The target is PocR, the Pdu/cob regulatory protein of Enterobacteriaceae, possibly represented here by a single domain.

Target sequence: MVNSFTSNTDTILVENLLTSSETDYSLSRHEKKRIAVLRYIEANLYSKLTLDSVAAHVCLSANYFSRFFKKRQGINFKTWVNQRRMHRAGELLCNTDQTIDHIARKLQYAQTSYFCRVFHATYHMSPQMYRRHR

Starting nanobody, numbered sequentially along the chain: EVQLVESGGGLVQPGGSLRLSCAASGYTSGDYSYGWYRQAPGKGREFVAAITALGITPYADSVKGRFTISRDNSKNTVYLQMNSLRAEDTAVYYCAASIISDGYYRYWGQGTQVTVSS

Computed backbone of the complex, before any changes:
Amino acid sequence: MVNSFTSNTDTILVENLLTSSETDYSLSRHEKKRIAVLRYIEANLYSKLTLDSVAAHVCLSANYFSRFFKKRQGINFKTWVNQRRMHRAGELLCNTDQTIDHIARKLQYAQTSYFCRVFHATYHMSPQMYRRHR
Amino acid sequence: EVQLVESGGGLVQPGGSLRLSCAASGYTSGDYSYGWYRQAPGKGREFVAAITALGITPYADSVKGRFTISRDNSKNTVYLQMNSLRAEDTAVYYCAASIISDGYYRYWGQGTQVTVSS
Repeated sequence: MVNSFTSNTDTILVENLLTSSETDYSLSRHEKKRIAVLRYIEANLYSKLTLDSVAAHVCLSANYFSRFFKKRQGINFKTWVNQRRMHRAGELLCNTDQTIDHIARKLQYAQTSYFCRVFHATYHMSPQMYRRHR
Repeated sequence: EVQLVESGGGLVQPGGSLRLSCAASGYTSGDYSYGWYRQAPGKGREFVAAITALGITPYADSVKGRFTISRDNSKNTVYLQMNSLRAEDTAVYYCAASIISDGYYRYWGQGTQVTVSS
């Protein structure tokens, strides 16, 4: 309903009215949906984010959402979320005294060892060293 | 699944500049993070610079302020601009790629030689 009074889009039940305004008429329907998805992801980095949950939020099947996201962003959904979480981890390390284990759990990493490995793959230093170099 | 080919190495005088290129081919290159590593004769391979899919760019302390990494996704190419080169920068430079969730670099190029000498 959707982008919704002005759109014939039957498969997109969208939070466009919540995340995009009608003043964004210069944007295509797909671009408005892309922006809504990105805003939702950013707002929920500390919560579970799955293909299913985000797809449901924008009223798409998980399979269609996965292809839509890859097509519009050039990066698959999991890679995007992981990268945004690593950026947020860097901010928390610099701006708070939260422990590494707490930051990992807050960002929904079940194992701190995996979080540290992905962090090192991103920043080429450990979270502890990154904090020290702030 | 990804193949990496480095180019742009050569002989340069101290204080000079070089630009290395790493051309990536194969499937799914947009999700990849890329890194540059180097190995001097008789030494271990060391990290130089990296760029993630979203553009986070860490540098080794020894090259900060002198080297700049960038990527051009339309050409599937990663660049390392090397300025103010020093003798200790002499090494074979390797391009590497991985999806970040792997936690390590999975794919490696064959390397390009950089020699800094008077």

All structures and effects described here are computed predictions, and no binding has been measured.

## Step 1: Gly30 and Gly103

We examine the binder with histidine in place of Gly30 and tryptophan in place of Gly103, and the prediction is a large loss of binding relative to the starting design. Gly30, in CDR1, only grazes the target's Gly74 and Ile75, while Gly103, in CDR3, lies at the edge of its Arg117 and Ala121. The variant has no reliable pose. The rings may be too bulky, but we cannot separate their effects, and the starting design remains the current lead.

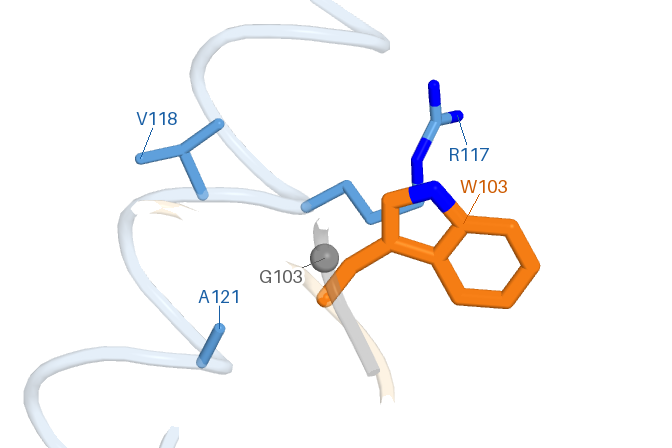
Tryptophan in place of Gly103, overlaid on the earlier pose near target Arg117, Val118 and Ala121, with the old residue gray, the new one orange and target residues blue. Here and below, any dashes link polar atoms that lie close in one sampled model; the discussion ignores those that don't recur across predictions.

## Step 2: Ser101

The predicted effect of phenylalanine in place of Ser101 is strongly detrimental. This CDR3 serine makes only glancing contact with the target's Asn82, Tyr114 and Val118. With phenylalanine, the binder cannot be placed with confidence, so a light contact need not mean there is room for a ring.

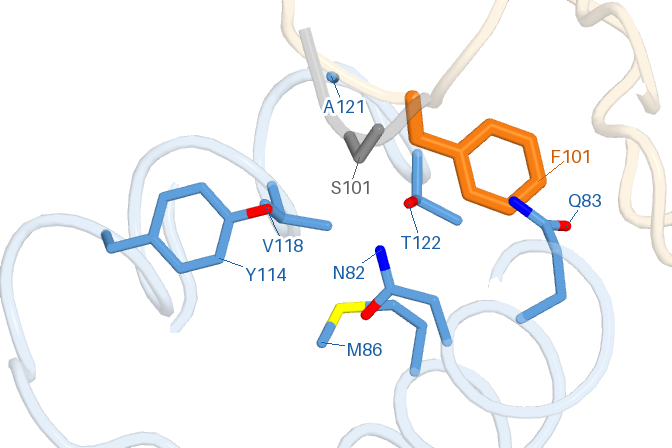
Phenylalanine in place of Ser101, overlaid on the earlier pose near target Asn82, Tyr114 and Val118.

## Step 3: Gly30

In terms of predicted binding, methionine in place of Gly30 is neither a gain nor a loss. Methionine packs against the target's Gly74, which glycine only brushed. The pose shifts, and the binder's Ser29 gains a hydrogen bond to target Lys70. New contacts do not always bring an advantage, and the current lead is unchanged.

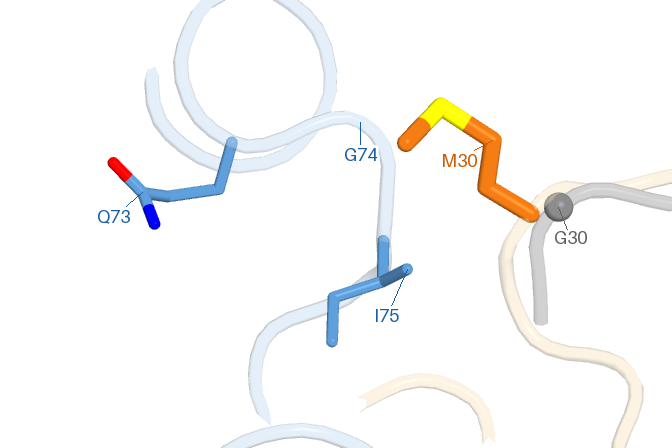
Methionine in place of Gly30 near target Gln73, Gly74 and Ile75, with the old binder overlaid on the new pose.

## Step 4: Leu54 and Gly103

With serine in place of Leu54 and valine in place of Gly103, modelled binding falls far below that of the current lead. Leu54, in CDR2, rests against the target's Trp80, Gln83 and Arg84, whose ring and methylene groups suit a hydrophobic partner. Small, polar serine would cover them poorly, and valine could crowd target Arg117 and Ala121. No dependable pose emerges, and either mutation could be responsible.

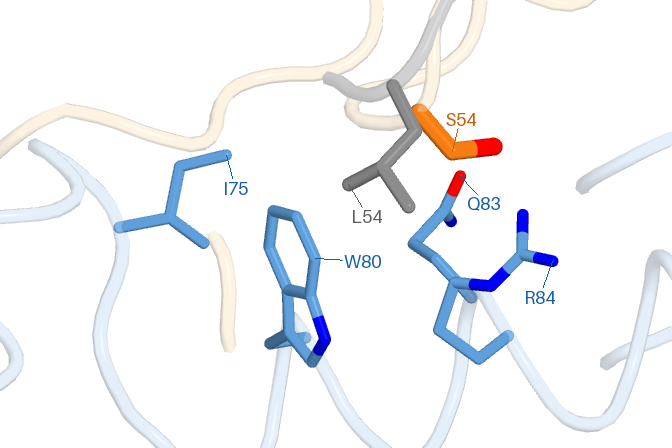
Serine in place of Leu54, overlaid on the earlier pose near target Trp80, Gln83 and Arg84.

## Step 5: Gly30 and Ala53

The combined effect of arginine in place of Gly30 and isoleucine in place of Ala53 is predicted to be favorable. Arginine donates a hydrogen bond to the backbone of target Gln73. In CDR2, alanine scarcely reached the target's Ile75, Thr79 and Gln83, whereas the larger isoleucine packs against Gln83. The pose shifts, and the binder's Ser98 gains a hydrogen bond to target His124. Both mutations are carried forward in the new current lead.

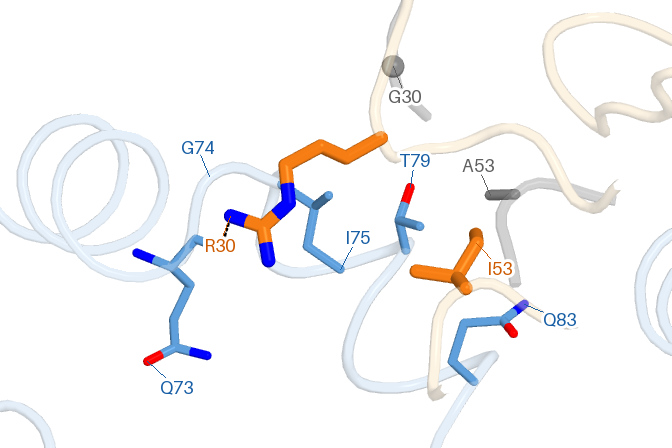
Arginine in place of Gly30 and isoleucine in place of Ala53, with target Gln73, Ile75, Thr79 and Gln83.

## Step 6: Leu54

Glycine in place of Leu54 is a large step backward in predicted binding. It removes the side chain that covers the target's Trp80, Gln83 and Arg84, and no trustworthy pose remains. Because this mutation comes alone, we can infer that the leucine matters, probably for its packing, although glycine may also loosen the loop.

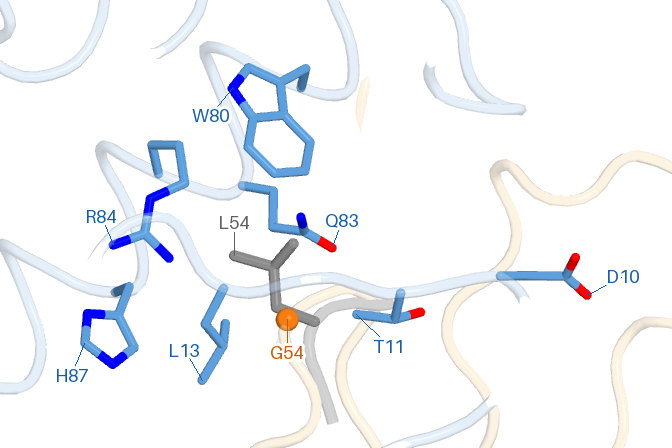
Glycine in place of Leu54, with target Trp80, Gln83, Arg84 and His87.

## Step 7: Thr57

For isoleucine in place of Thr57, the computed result is a large loss of binding. This CDR2 threonine lightly touches the target's Phe5 and Thr6, while isoleucine holds no stable contact. The binder's Leu54 gains packing against target Met86, His87 and Thr122. However, the binder's Ile56 leaves target His87, its Ile100 leaves target Arg117, and its Ser98 loses the hydrogen bond to target His124. The cost seems to be spread across the interface.

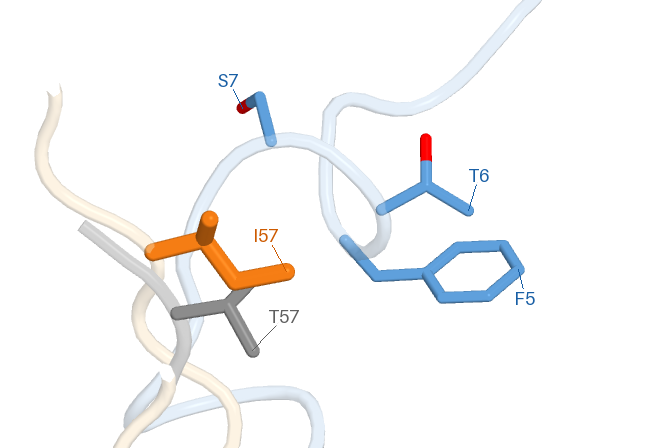
Isoleucine in place of Thr57, with target Phe5, Thr6 and Ser7.

## Step 8: Arg30 and Thr57

The expected effect on binding of lysine in place of Arg30, together with tyrosine in place of Thr57, is detrimental. Lysine keeps the charge but loses the hydrogen bond to target Gln73. Tyrosine packs against target Ser7 and forms a backbone-to-backbone hydrogen bond with target Ser4. As in step 7, the binder's Leu54 gains packing while its Ile56 and Ile100 lose their contacts with target His87 and Arg117. The repetition points toward position 57, without isolating it.

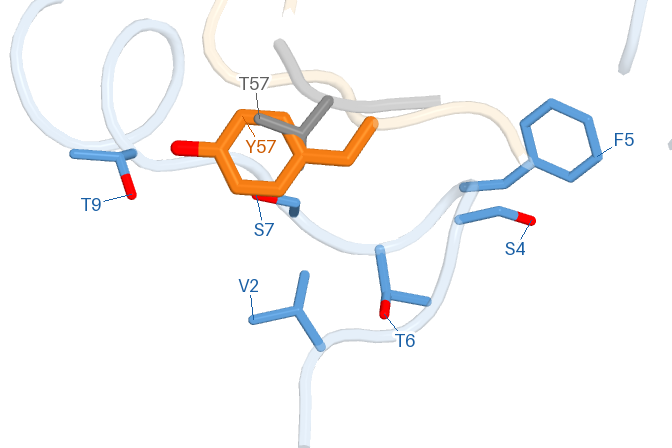
Tyrosine in place of Thr57, with target Ser4, Phe5, Thr6 and Ser7.

## Step 9: Ile53

In predicted binding, threonine in place of Ile53 is a major setback. Isoleucine packs against the target's Gln83, and the threonine variant has no convincing pose. Both residues are beta-branched, and the smaller alanine supported a pose earlier, so the likely problem is a hydroxyl at a site that prefers a nonpolar group.

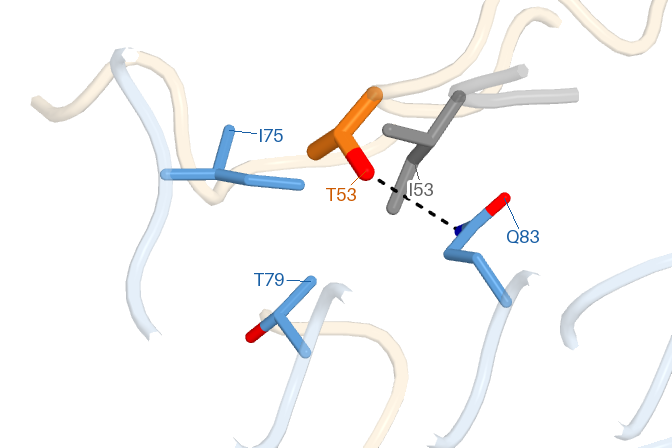
Threonine in place of Ile53, with target Ile75, Thr79 and Gln83.

## Step 10: Leu54

With glutamate in place of Leu54, we find a large predicted loss of binding. One might expect a salt bridge to the target's Arg84, but the binder cannot be positioned reliably. Leucine's packing against target Trp80, Gln83 and Arg84 apparently depends on a nonpolar surface, and burying a carboxylate there would be costly.

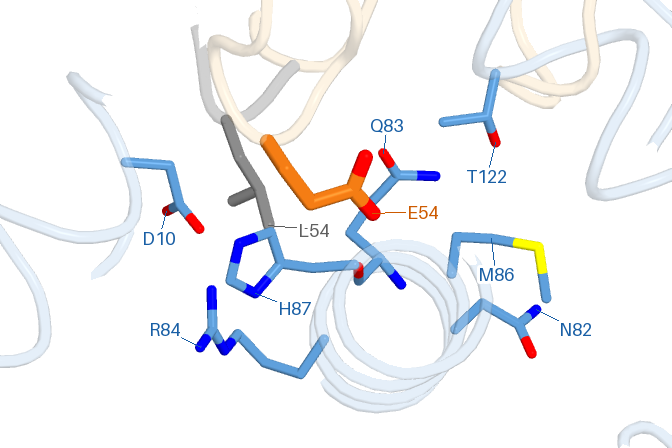
Glutamate in place of Leu54, overlaid on the earlier pose near target Gln83, Arg84 and His87.

## Step 11: Arg30

The modelled effect of serine in place of Arg30 on binding is about neutral. The hydrogen bond to the backbone of target Gln73 disappears, and serine merely skims the target's Gly74 and Ile75. Arginine stays in the current lead but seems dispensable, which suggests that Ile53 supplies most of the gain in step 5.

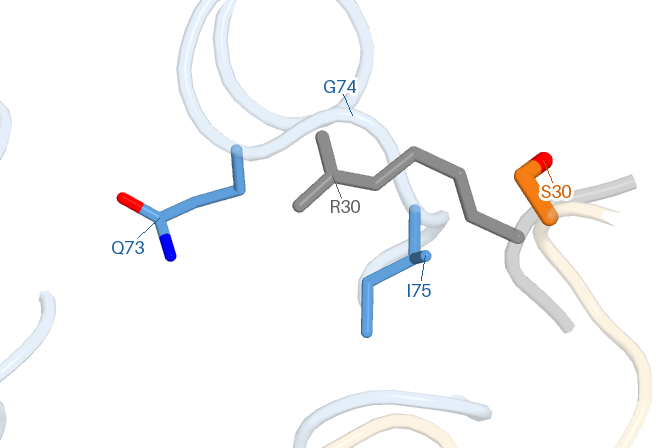
Serine in place of Arg30, with target Gln73, Gly74 and Ile75.

## Step 12: Tyr34 and Gly55

Glutamine in place of Tyr34, with lysine in place of Gly55, leaves predicted binding far behind the current lead. Tyr34, in CDR1, has only marginal contact with target His124, as does Gly55, in CDR2, with target Thr6. These slight contacts do not explain why the variant lacks a credible pose. Either residue may help shape the binder itself.

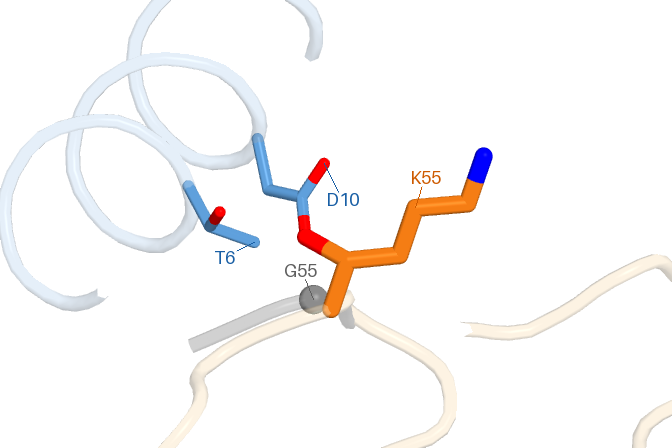
Lysine in place of Gly55, with target Thr6 and Asp10.

## Step 13: Ser33 and Thr57

We next examine methionine in place of Ser33 with aspartate in place of Thr57, and binding is predicted to drop sharply. Ser33, in CDR1, packs against target Thr122 and hydrogen-bonds to its backbone, while its own backbone bonds to target His124. Methionine is bulkier and has no hydroxyl, and aspartate would bring a charge near target Phe5 and Thr6. No pose is well supported, and we cannot divide the blame.

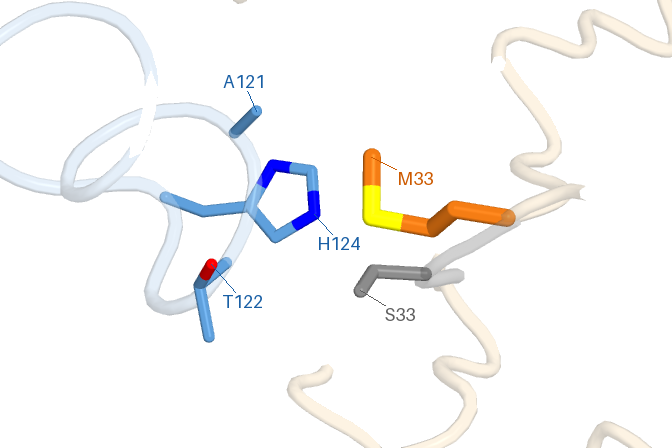
Methionine in place of Ser33, with target Ala121, Thr122 and His124.

## Step 14: Leu54 and Ala96

The computed effect of glutamine in place of Leu54 and valine in place of Ala96 on binding is strongly unfavorable. The binder adopts a different pose, with Gln54 packing against target Cys94 and hydrogen-bonding to target Tyr130, rather than covering the Trp80 patch. In CDR3, Ala96 just reached target His124, and valine makes no lasting contact. The result fits a need for leucine at position 54, though valine may contribute.

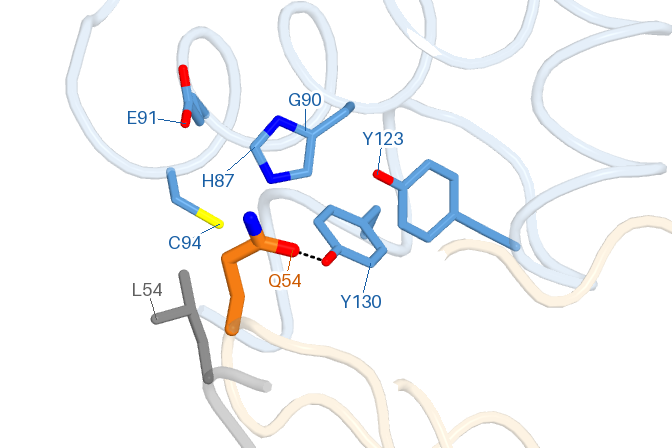
Glutamine in place of Leu54 near target Cys94 and Tyr130, with the old binder overlaid on the new pose.

## Step 15: Pro58

In terms of predicted binding, valine in place of Pro58 is an improvement. This CDR2 proline packs against the target's Met125, and valine extends the contact to Tyr123 and Tyr130. Its branched hydrocarbon side chain plausibly fits this aromatic and sulfur-containing surface better. The binder's Ile53 also gains target Ile75, while its Ile56 gives up target Tyr123. Val58 joins the current lead.

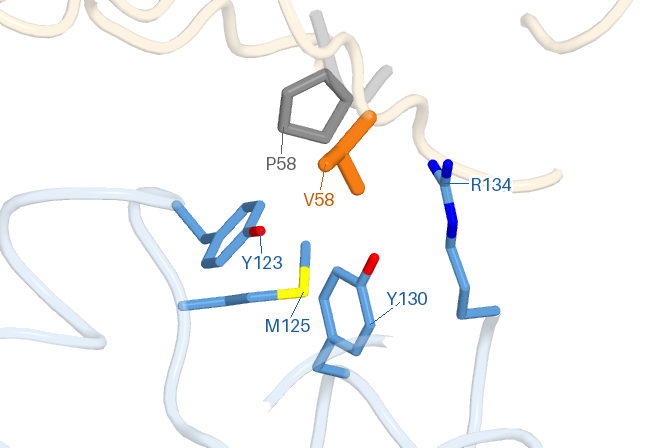
Valine in place of Pro58, with target Tyr123, Met125 and Tyr130.

## Step 16: Ile100 and Gly103

With proline in place of both Ile100 and Gly103, the result is a predicted gain in binding. Ile100 lay against the target's Arg117 and Val118, and Gly103 had no persistent contact. In the shifted pose, Pro100 packs against target Gln83, Ala121 and Thr122, while Pro103 covers target Tyr114, Arg117 and Val118. The binder's Ser33 and Ser98 gain hydrogen bonds to the backbone of target Ala121. Its Tyr104 trades a hydrogen bond to target His120 and packing on Ala121 for packing on Arg117.

Proline offers a compact nonpolar ring and may also stiffen CDR3 in a suitable shape. The credit belongs to the pair, and both enter the current lead.

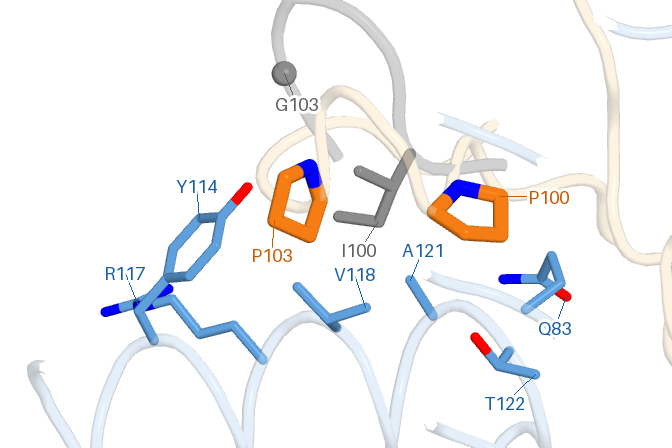
Prolines in place of Ile100 and Gly103, with target Gln83, Tyr114, Arg117, Val118, Ala121 and Thr122.

## Step 17: Ser33 and Pro103

The predicted effect of alanine in place of Ser33 and histidine in place of Pro103 is severely detrimental. Alanine lacks the hydroxyl that bonds to the backbone of target Ala121 and Thr122. Histidine puts a larger, polar ring where proline meets target Tyr114, Arg117 and Val118. Either change could explain the absence of a reliable pose.

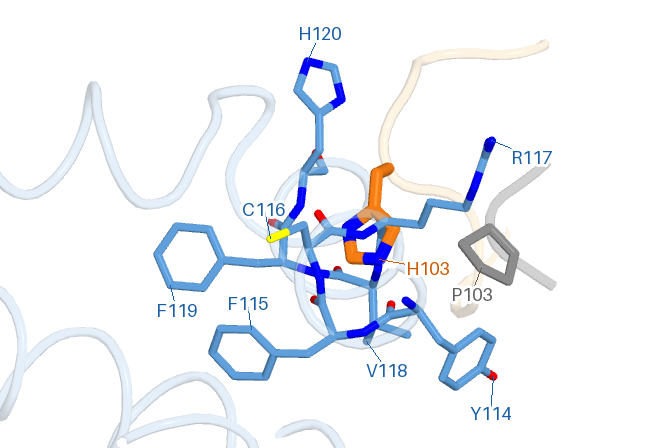
Histidine in place of Pro103, overlaid on the earlier pose near target Tyr114, Arg117 and Val118.

## What PocR asks of a binder

The best design comes from step 16 and carries Arg30, Ile53, Val58, Pro100 and Pro103. It is predicted to bind far better than the starting design, with a confidently modelled interface.

Final sequence: EVQLVESGGGLVQPGGSLRLSCAASGYTSRDYSYGWYRQAPGKGREFVAAITILGITVYADSVKGRFTISRDNSKNTVYLQMNSLRAEDTAVYYCAASIPSDPYYRYWGQGTQVTVSS

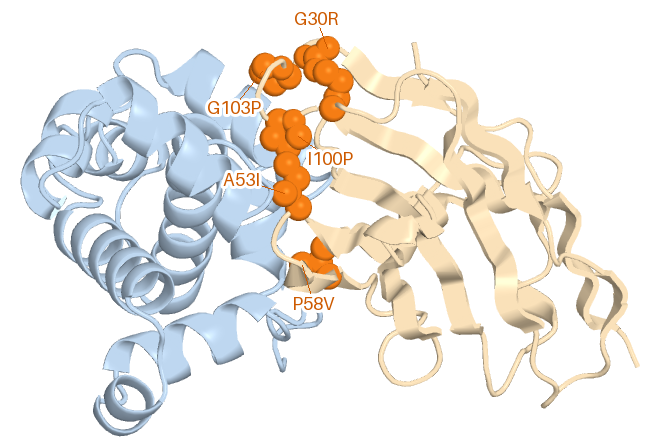
The final complex, with the target pale blue, the binder pale orange and side chains that differ from the start as orange spheres.

The predictions favor aliphatic side chains in CDR2: Ile53 against the target's Ile75 and Gln83, Leu54 against its Trp80, Gln83 and Arg84, and Val58 against its Phe5, Tyr123 and Met125. In CDR3, they favor the pair of compact prolines, lying along the helical surface from target Tyr114 to Thr122.

Hydroxyl groups supply much of the modelled hydrogen bonding. The binder's Ser33 and Ser98 reach the target backbone around Ala121, and its Thr57 bonds to target Asn8. Target His124 is held by the binder's Ser33, Ser98 and framework Tyr37, with Phe47 and Ala50 packed against it. Binder position 30 appears comparatively tolerant.

The predictions argue against a polar residue at binder position 53, glycine or a polar or charged residue at 54, phenylalanine at 101, and replacing Thr57. They also discourage changing Ser33 or placing tryptophan, valine or histidine at 103, although that evidence comes only from paired mutations.